# Mutating a nanobody against a muconolactone isomerase domain

The surface this nanobody covers consists of a helix, a strand and nearby loops on a muconolactone isomerase domain-containing protein from Bacteroidota. All structures and binding outcomes here are computed predictions, with nothing measured experimentally.

Target sequence: MNRIAVITTKYASNYPDVDFEALKQKEIPMVMKWKEEGIIENFFVRTDANGAMLFFKDMEMEQVANKIESLPFFPYLEKVEYIDLNKIF

Starting nanobody: EVQLLESGGGEVQPGGSLRLSCAASGFTFSSSVMSWYRQAPGKQREWVSTIFRSGVARYAESVKGRFTISRDNAKNTLYLQMSSLRAEDTAVYYCAKLNTYTIDFGFGPEQVDYWGQGTLVTVKP

Predicted starting complex, target first:
């Protein structure tokens, strides 16, 4: 079963005029919908709030990238990584 | 084989406009993150603009409001519409395909997987 991990990095201090709390309120429902659709397995947010990890199930890289690019935080990222994974157990 | 073929460069008067094109082949263009870079004589190659798969675009401060990056996935073509051109915009312009798996939003040239051969833009005094 394939998985794609997405690892994002952002530093809110680089964008002092951006209301990240408002963006979070827009982003959470989008990711919750993906969970309900069964296309993500896990979603983690760093304890320092400077990034996230999302684990997508049985999707192609292009599909995953398009979803990530639609997220409200995307314009303010410092880095994004996409990692193909095989689920062992 | 990945190929990136730029065209549309030339001479233009200050305040004029040019549209650069980059014909791409050898990869799935619709899945790519594409950029323009430029190099003036005696200077380092610098980032100009990037367009993501979705059409979201980023610009260097020096070109914001004057340049527009766009893509036509049906034609496998990347564009750069340049307007309000200045002498400082004189450079060889390069089409670039970035790494698809790791994108650093500083857009340093080290993350470029493939370069085009460049097209010269000259803004006359």
């Amino acid at each position: 079963m394939n998985r794609i991990a997405v690892i994002t990095t952002k530093y809110a201090s680089n964008y002092p005029d951006v209301d990240f709390e408002a963006l979070k309120q827009k982003e959470i429902p989008m990711v919750m919908k993906w969970k309900e659709e069964g296309i993500i397995e896990n979603f983690f947010v760093r304890t320092d709030a400077n990034g996230a990890m999302l684990f997508f199930k049985d999707m192609e890289m292009e599909q995953v990238a398009n979803k990530i690019e639609s997220l409200p935080f995307f314009p303010y990222l410092e880095k994004v990584e996409y990692i193909d994974l095989n689920k062992i157990f | 084989e990945v190929q990136l073929l730029e065209s549309g460069g030339g001479e233009v008067q200050p305040g004029g406009s040019l549209r650069l094109s980059c014909a791409a082949s050898g990869f799935t263009f619709s899945s790519s993150v594409m950029s323009w870079y430029r190099q003036a004589p005696g200077k380092q190659r610098e980032w100009v603009s990037t367009i993501f798969r979705s059409g979201v675009a980023r610009y260097a401060e020096s070109v914001k409001g004057r340049f527009t990056i766009s893509r036509d996935n049906a034609k496998n073509t990347l564009y750069l519409q340049m307007s309000s051109l200045r002498a400082e915009d004189t450079a060889v312009y390069y089409c670039a395909k970035l790494n698809t798996y790791t994108i650093d939003f500083g857009f340093g040239p080290e993350q470029v997987d493939y370069w085009g051969q460049g097209t010269l833009v000259t803004v006359k005094p």

Residues are numbered sequentially along each chain, without an antibody scheme, and CDR1 to CDR3 are the nanobody's binding loops. Each design is built from and compared with the working design, the best so far.

## F52Y and D104R

How would F52Y with D104R change the interaction?

Result: They are predicted to weaken it greatly. Beforehand, Phe52 in CDR2 rests against target Glu69 and Phe74, while Asp104 in CDR3 grazes target Glu78. The mutant cannot be placed reliably, and neither mutation can be blamed alone.

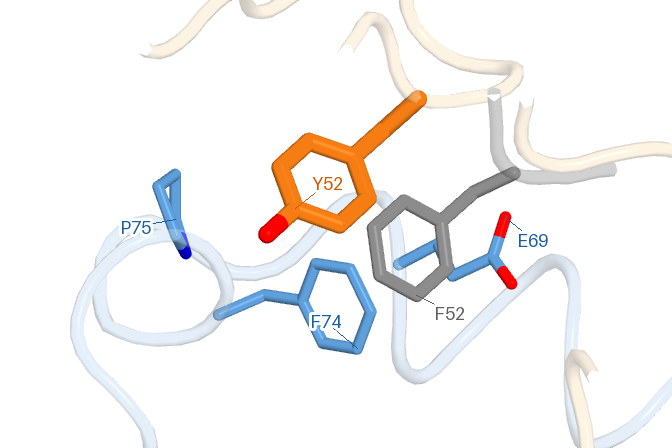
F52Y beside target Glu69, Phe74 and Pro75, with the old side chain gray, the new one orange and target residues blue. The close-ups each come from a single predicted structure, whose polar contacts are dashed; some don't hold up in repeat predictions, and the text doesn't count them.

## T100S and T102V

Could you say whether T100S with T102V is a favourable change?

Result: Yes, predicted binding improves, and both enter the working design. Before and after, CDR3 residue 100 brushes target Tyr82 and residue 102 lies against target Glu81. These unchanged contacts explain neither the gain nor which mutation supplies it.

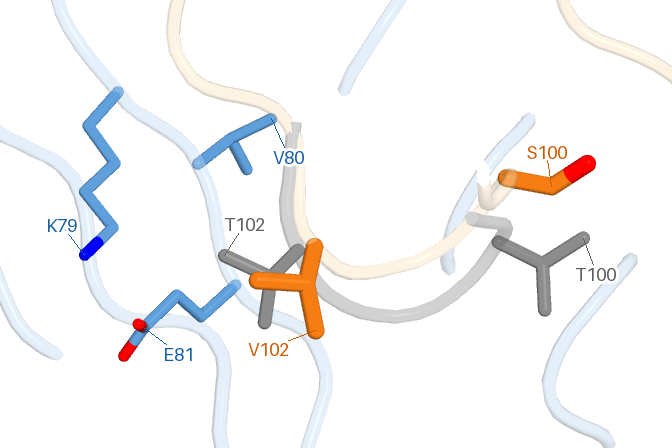
T100S and T102V with target Lys79, Val80 and Glu81.

## I103V

If I103V were adopted, would it be worth keeping?

Result: No, modelled binding declines. Both residues touch target Val80 and join it through a backbone hydrogen bond. Valine is one carbon smaller and may fill this CDR3 site less completely.

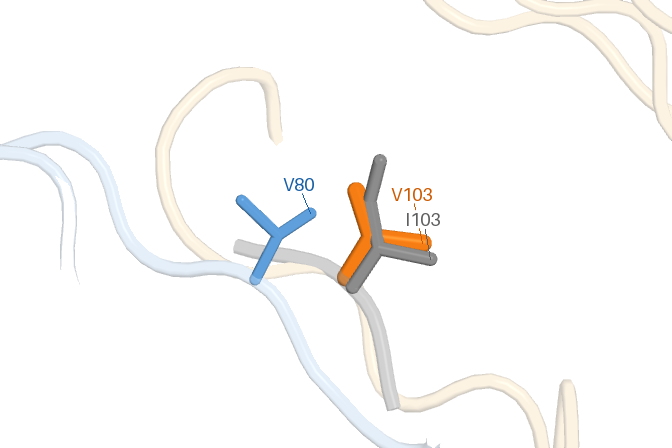
I103V beside target Val80.

## R58K

What would R58K do to the interaction?

Result: It is predicted to strengthen it, and is carried forward. Like arginine, lysine at this CDR2 position is positive and hydrogen-bonds to target Tyr15 and the backbone of target Pro75, so the contacts leave the improvement unexplained.

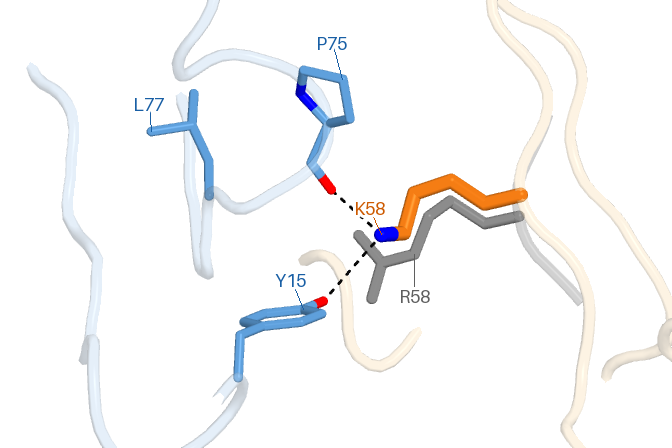
R58K with target Tyr15, Pro75 and Leu77.

## S54L

Is S54L favourable for binding?

Result: Yes, the prediction is favourable, and Leu54 joins the working design. This CDR2 position gives up serine's side-chain hydrogen bond to target Glu69 but keeps the backbone one. Its packing spreads from Glu69 to target Asn66 and Ser70, while binder Phe105 loses contact with target Lys79. Covering more of the helix probably outweighs these losses.

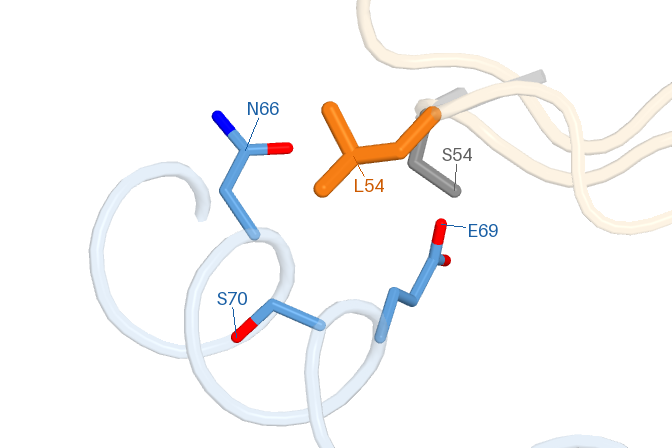
S54L against target Asn66, Glu69 and Ser70.

## G106N

Would G106N be worth keeping?

Result: Not especially; predicted binding barely changes, so Gly106 stays. Neither residue makes lasting contact with the target from this CDR3 position, which may explain the tolerance. Binder Phe105 regains target Lys79 without evident benefit.

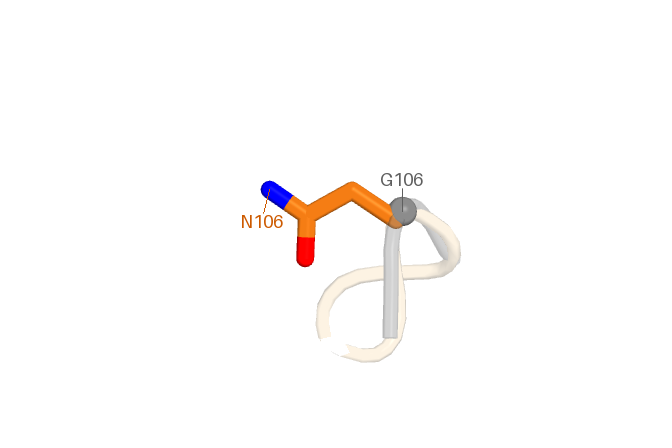
G106N, with no target residue near enough to draw.

## L54Y and I103L

How would L54Y with I103L affect the interaction?

Result: They would weaken it sharply, according to the prediction. Binder Tyr54 covers the same helix residues as leucine but loses the backbone hydrogen bond to target Glu69, and binder Arg53 leaves target Ala65. Binder Leu103 preserves the contacts with target Val80. The bulky ring may displace CDR2, though the two mutations' effects cannot be separated.

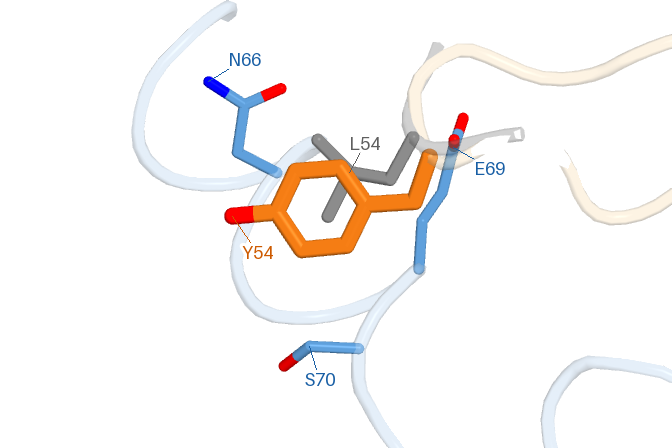
L54Y beside target Asn66, Glu69 and Ser70.

## Y101V

Would you call Y101V a favourable change?

Result: No, it is computed to be strongly unfavourable. Tyr101 in CDR3 lies against target Met61 and Tyr82. Valine retains only the backbone hydrogen bond to Tyr82, apparently being too short to replace the ring's hydrophobic packing.

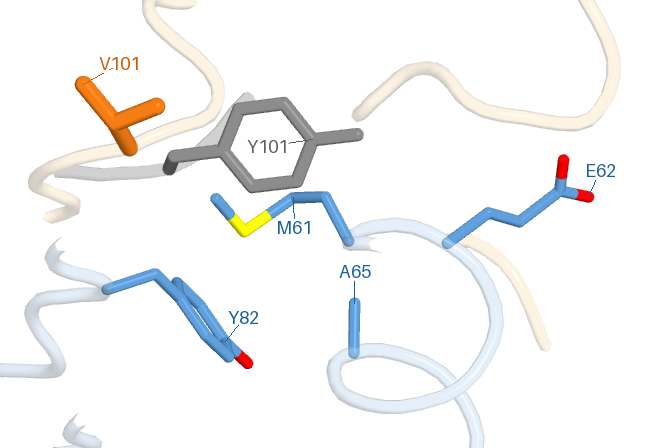
Y101V with target Met61, Glu62, Ala65 and Tyr82.

## I103F

If I103F were made, would it deserve a place?

Result: No, predicted binding falls. Phenylalanine keeps isoleucine's packing and backbone bond with target Val80, and binder Asp104 gains contact with target Lys79. The contacts show no clear cause, though a flat ring may fit less well.

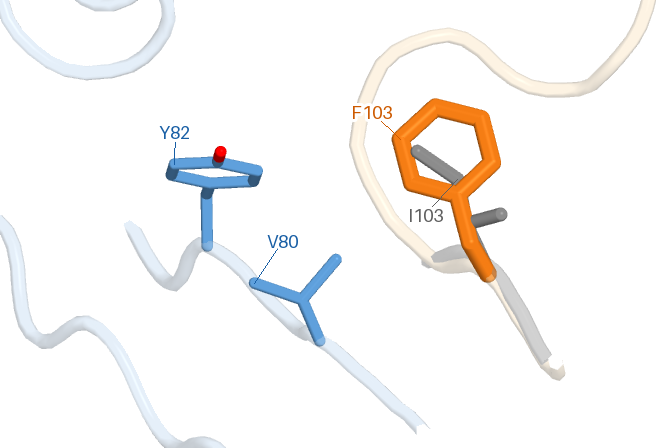
I103F near target Val80 and Tyr82.

## F52N and R53S

How would F52N with R53S alter the interaction?

Result: A large weakening is predicted. The pair removes the Phe52 ring from target Glu69 and Phe74, along with the Arg53 side chain that forms a salt bridge to Glu69. No dependable binding arrangement emerges, and either loss could be responsible.

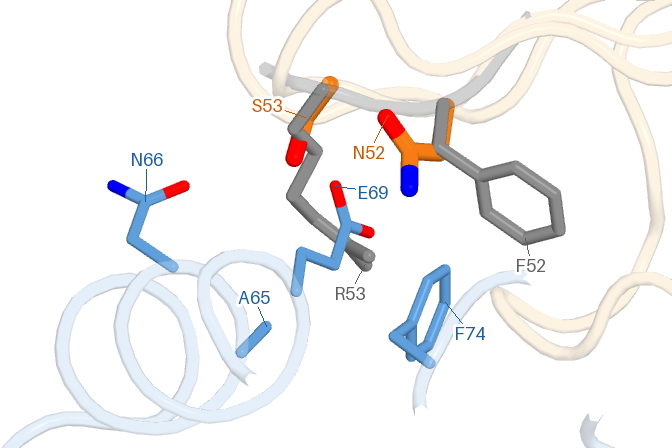
F52N and R53S laid onto the earlier design's pose, with target Ala65, Asn66, Glu69 and Phe74.

## V33R

Could you say whether V33R helps binding?

Result: No, the prediction is strongly unfavourable. Val33 in CDR1 hardly reaches target Glu69, whereas arginine forms a salt bridge with it, and binder Ile103 gains target Phe74. However, binder Leu54 loses target Asn66 and its backbone bond to Glu69, and binder Val56 loses Phe74. Making room for arginine seems to unseat CDR2.

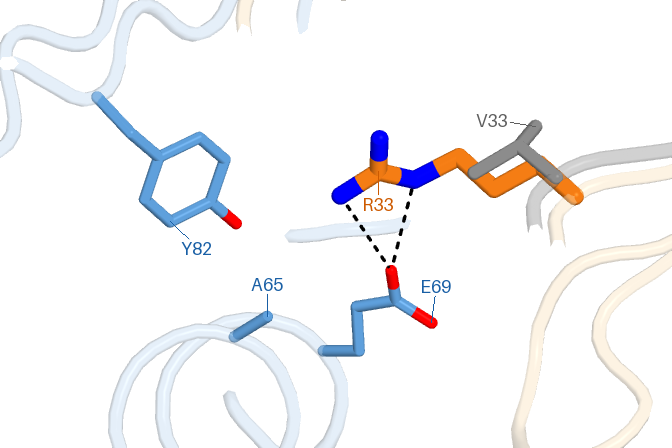
V33R with target Ala65, Glu69 and Tyr82.

## V102T

Would the reversal V102T be worth adopting?

Result: Not especially; computed binding is about the same, and Val102 stays. Both similarly shaped residues rest on target Glu81. This hints that T100S mattered more in the earlier pair, although the working design has changed since.

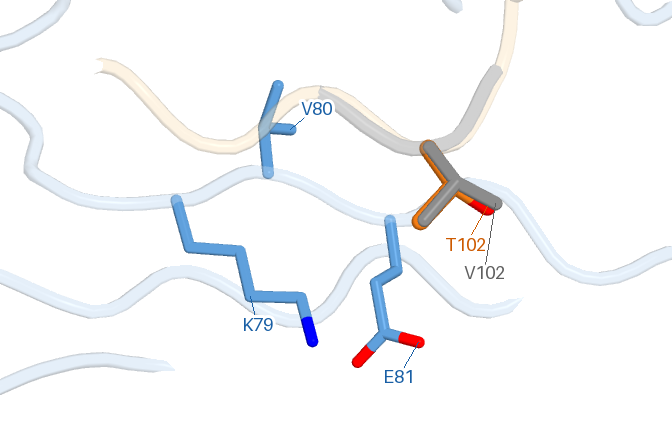
V102T beside target Lys79, Val80 and Glu81.

## F52L

What would F52L do to the interaction?

Result: It is expected to weaken it severely. With leucine replacing the ring against target Glu69 and Phe74, the nanobody has no convincing placement. This single mutation suggests that hydrophobicity is insufficient here without phenylalanine's size and shape.

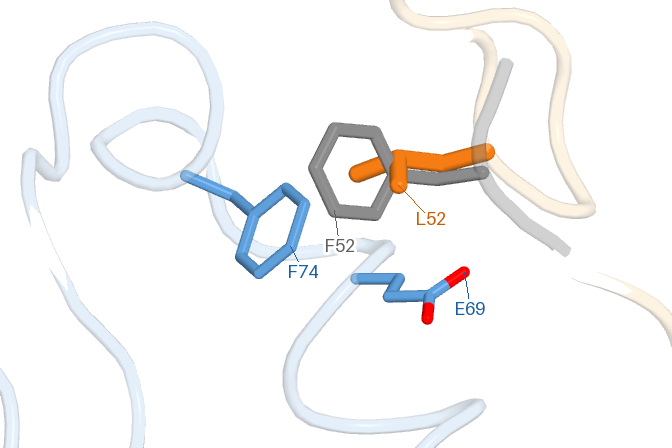
F52L with target Glu69 and Phe74.

## F105H

Is F105H a favourable change?

Result: No, it is modelled as unfavourable. Phe105 in CDR3 nestles against target Phe74, Leu77 and Glu78. Histidine keeps the latter two and the backbone bond to Glu78 but loses Phe74, while binder Ile103 loses its packing against target Val80. New hydrogen bonds from binder His105 and Lys58 to the target's Leu77 backbone apparently cannot repay the lost hydrophobic contact.

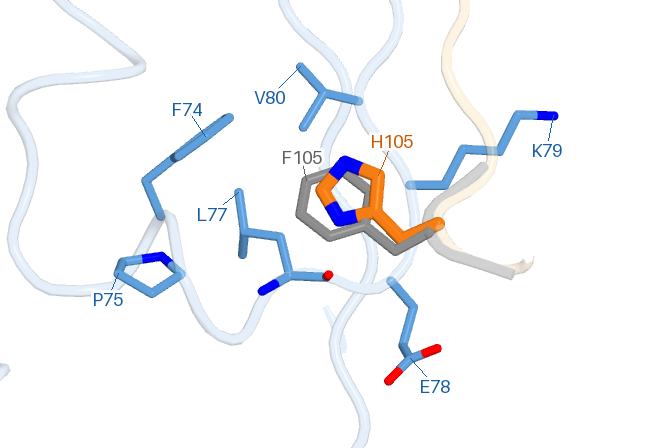
F105H among target Phe74, Pro75, Leu77, Glu78, Lys79 and Val80.

## I103Y

If I103Y were adopted, should it stay?

Result: No, predicted binding declines. Packing and backbone bonding with target Val80 persist, leaving no obvious cause. As with valine and phenylalanine, the shape may suit this spot less well than isoleucine's.

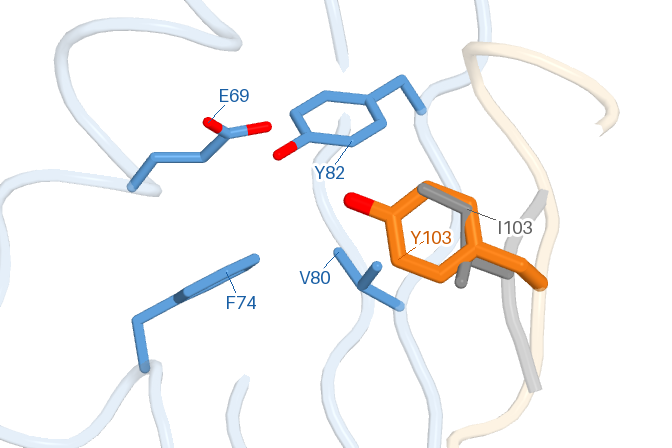
I103Y with target Glu69, Phe74, Val80 and Tyr82.

## L54H

How would L54H change the interaction?

Result: It is predicted to weaken it greatly. Histidine keeps only target Asn66, losing leucine's contacts with target Glu69 and Ser70, including the backbone bond. Binder Phe105 regains target Lys79. Like tyrosine, this ring may sit awkwardly against the helix.

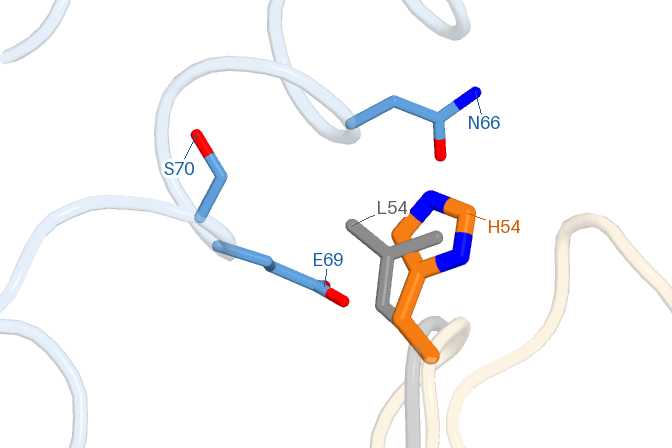
L54H beside target Asn66, Glu69 and Ser70.

## R53L and I103M

Would you judge R53L with I103M favourable?

Result: No, computed binding is far worse. Binder Leu53 still touches and backbone-bonds to target Glu69 but loses arginine's salt bridge and its contact with target Ala65. Binder Met103 keeps the contacts with target Val80. Binder Val56 and Tyr101 lose packing against target Pro75 and Tyr82, respectively. The missing charge plausibly matters, but methionine may contribute too.

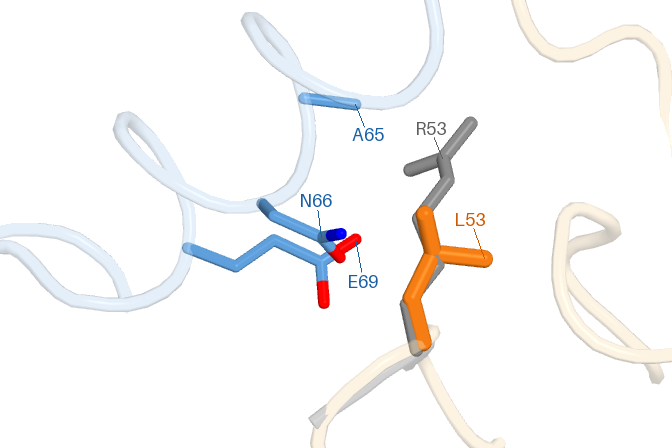
R53L with target Ala65, Asn66 and Glu69.

## V102Q

Would V102Q be worth keeping?

Result: Not particularly; predicted binding hardly moves, so valine remains. Valine rests on target Glu81, while glutamine only skims target Val80 and Glu81, suggesting that packing here contributes little.

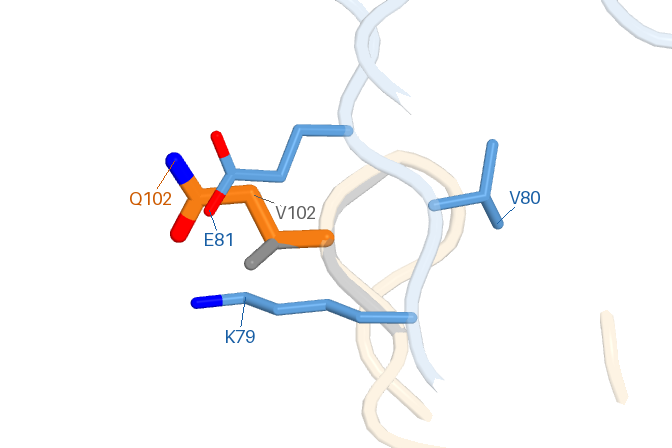
V102Q near target Lys79, Val80 and Glu81.

## The final design

The best design carries S54L, R58K, T100S and T102V. It is predicted to bind far better than the start, with a confidently modelled interface.

Final sequence: EVQLLESGGGEVQPGGSLRLSCAASGFTFSSSVMSWYRQAPGKQREWVSTIFRLGVAKYAESVKGRFTISRDNAKNTLYLQMSSLRAEDTAVYYCAKLNSYVIDFGFGPEQVDYWGQGTLVTVKP

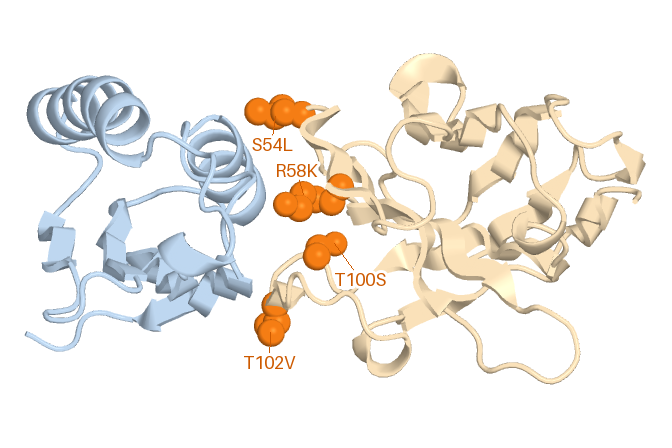
The final complex, with the target pale blue, the binder pale orange and side chains differing from the start as orange spheres.

## What this target wants

Around the target's helix and loops, the predictions favour a CDR2 with aromatic Phe52 against target Phe74, positive Arg53 paired with target Glu69, and aliphatic Leu54 along the helix. They prefer lysine to arginine at binder position 58, beside target Tyr15 and Pro75.

Along the strand, they favour CDR3 backbone hydrogen bonds to target Glu78, Val80 and Tyr82, supported by aromatic Phe105, branched Ile103 and aromatic Tyr101 on the binder. Binder positions 102 and 106 tolerate the alternatives tried.

The predictions argue against replacing the binder's rings at 52, 101 and 105 with smaller side chains, placing rings at 54 or 103, or shortening Ile103. They also discourage arginine at 33, where a new salt bridge comes at the expense of existing contacts.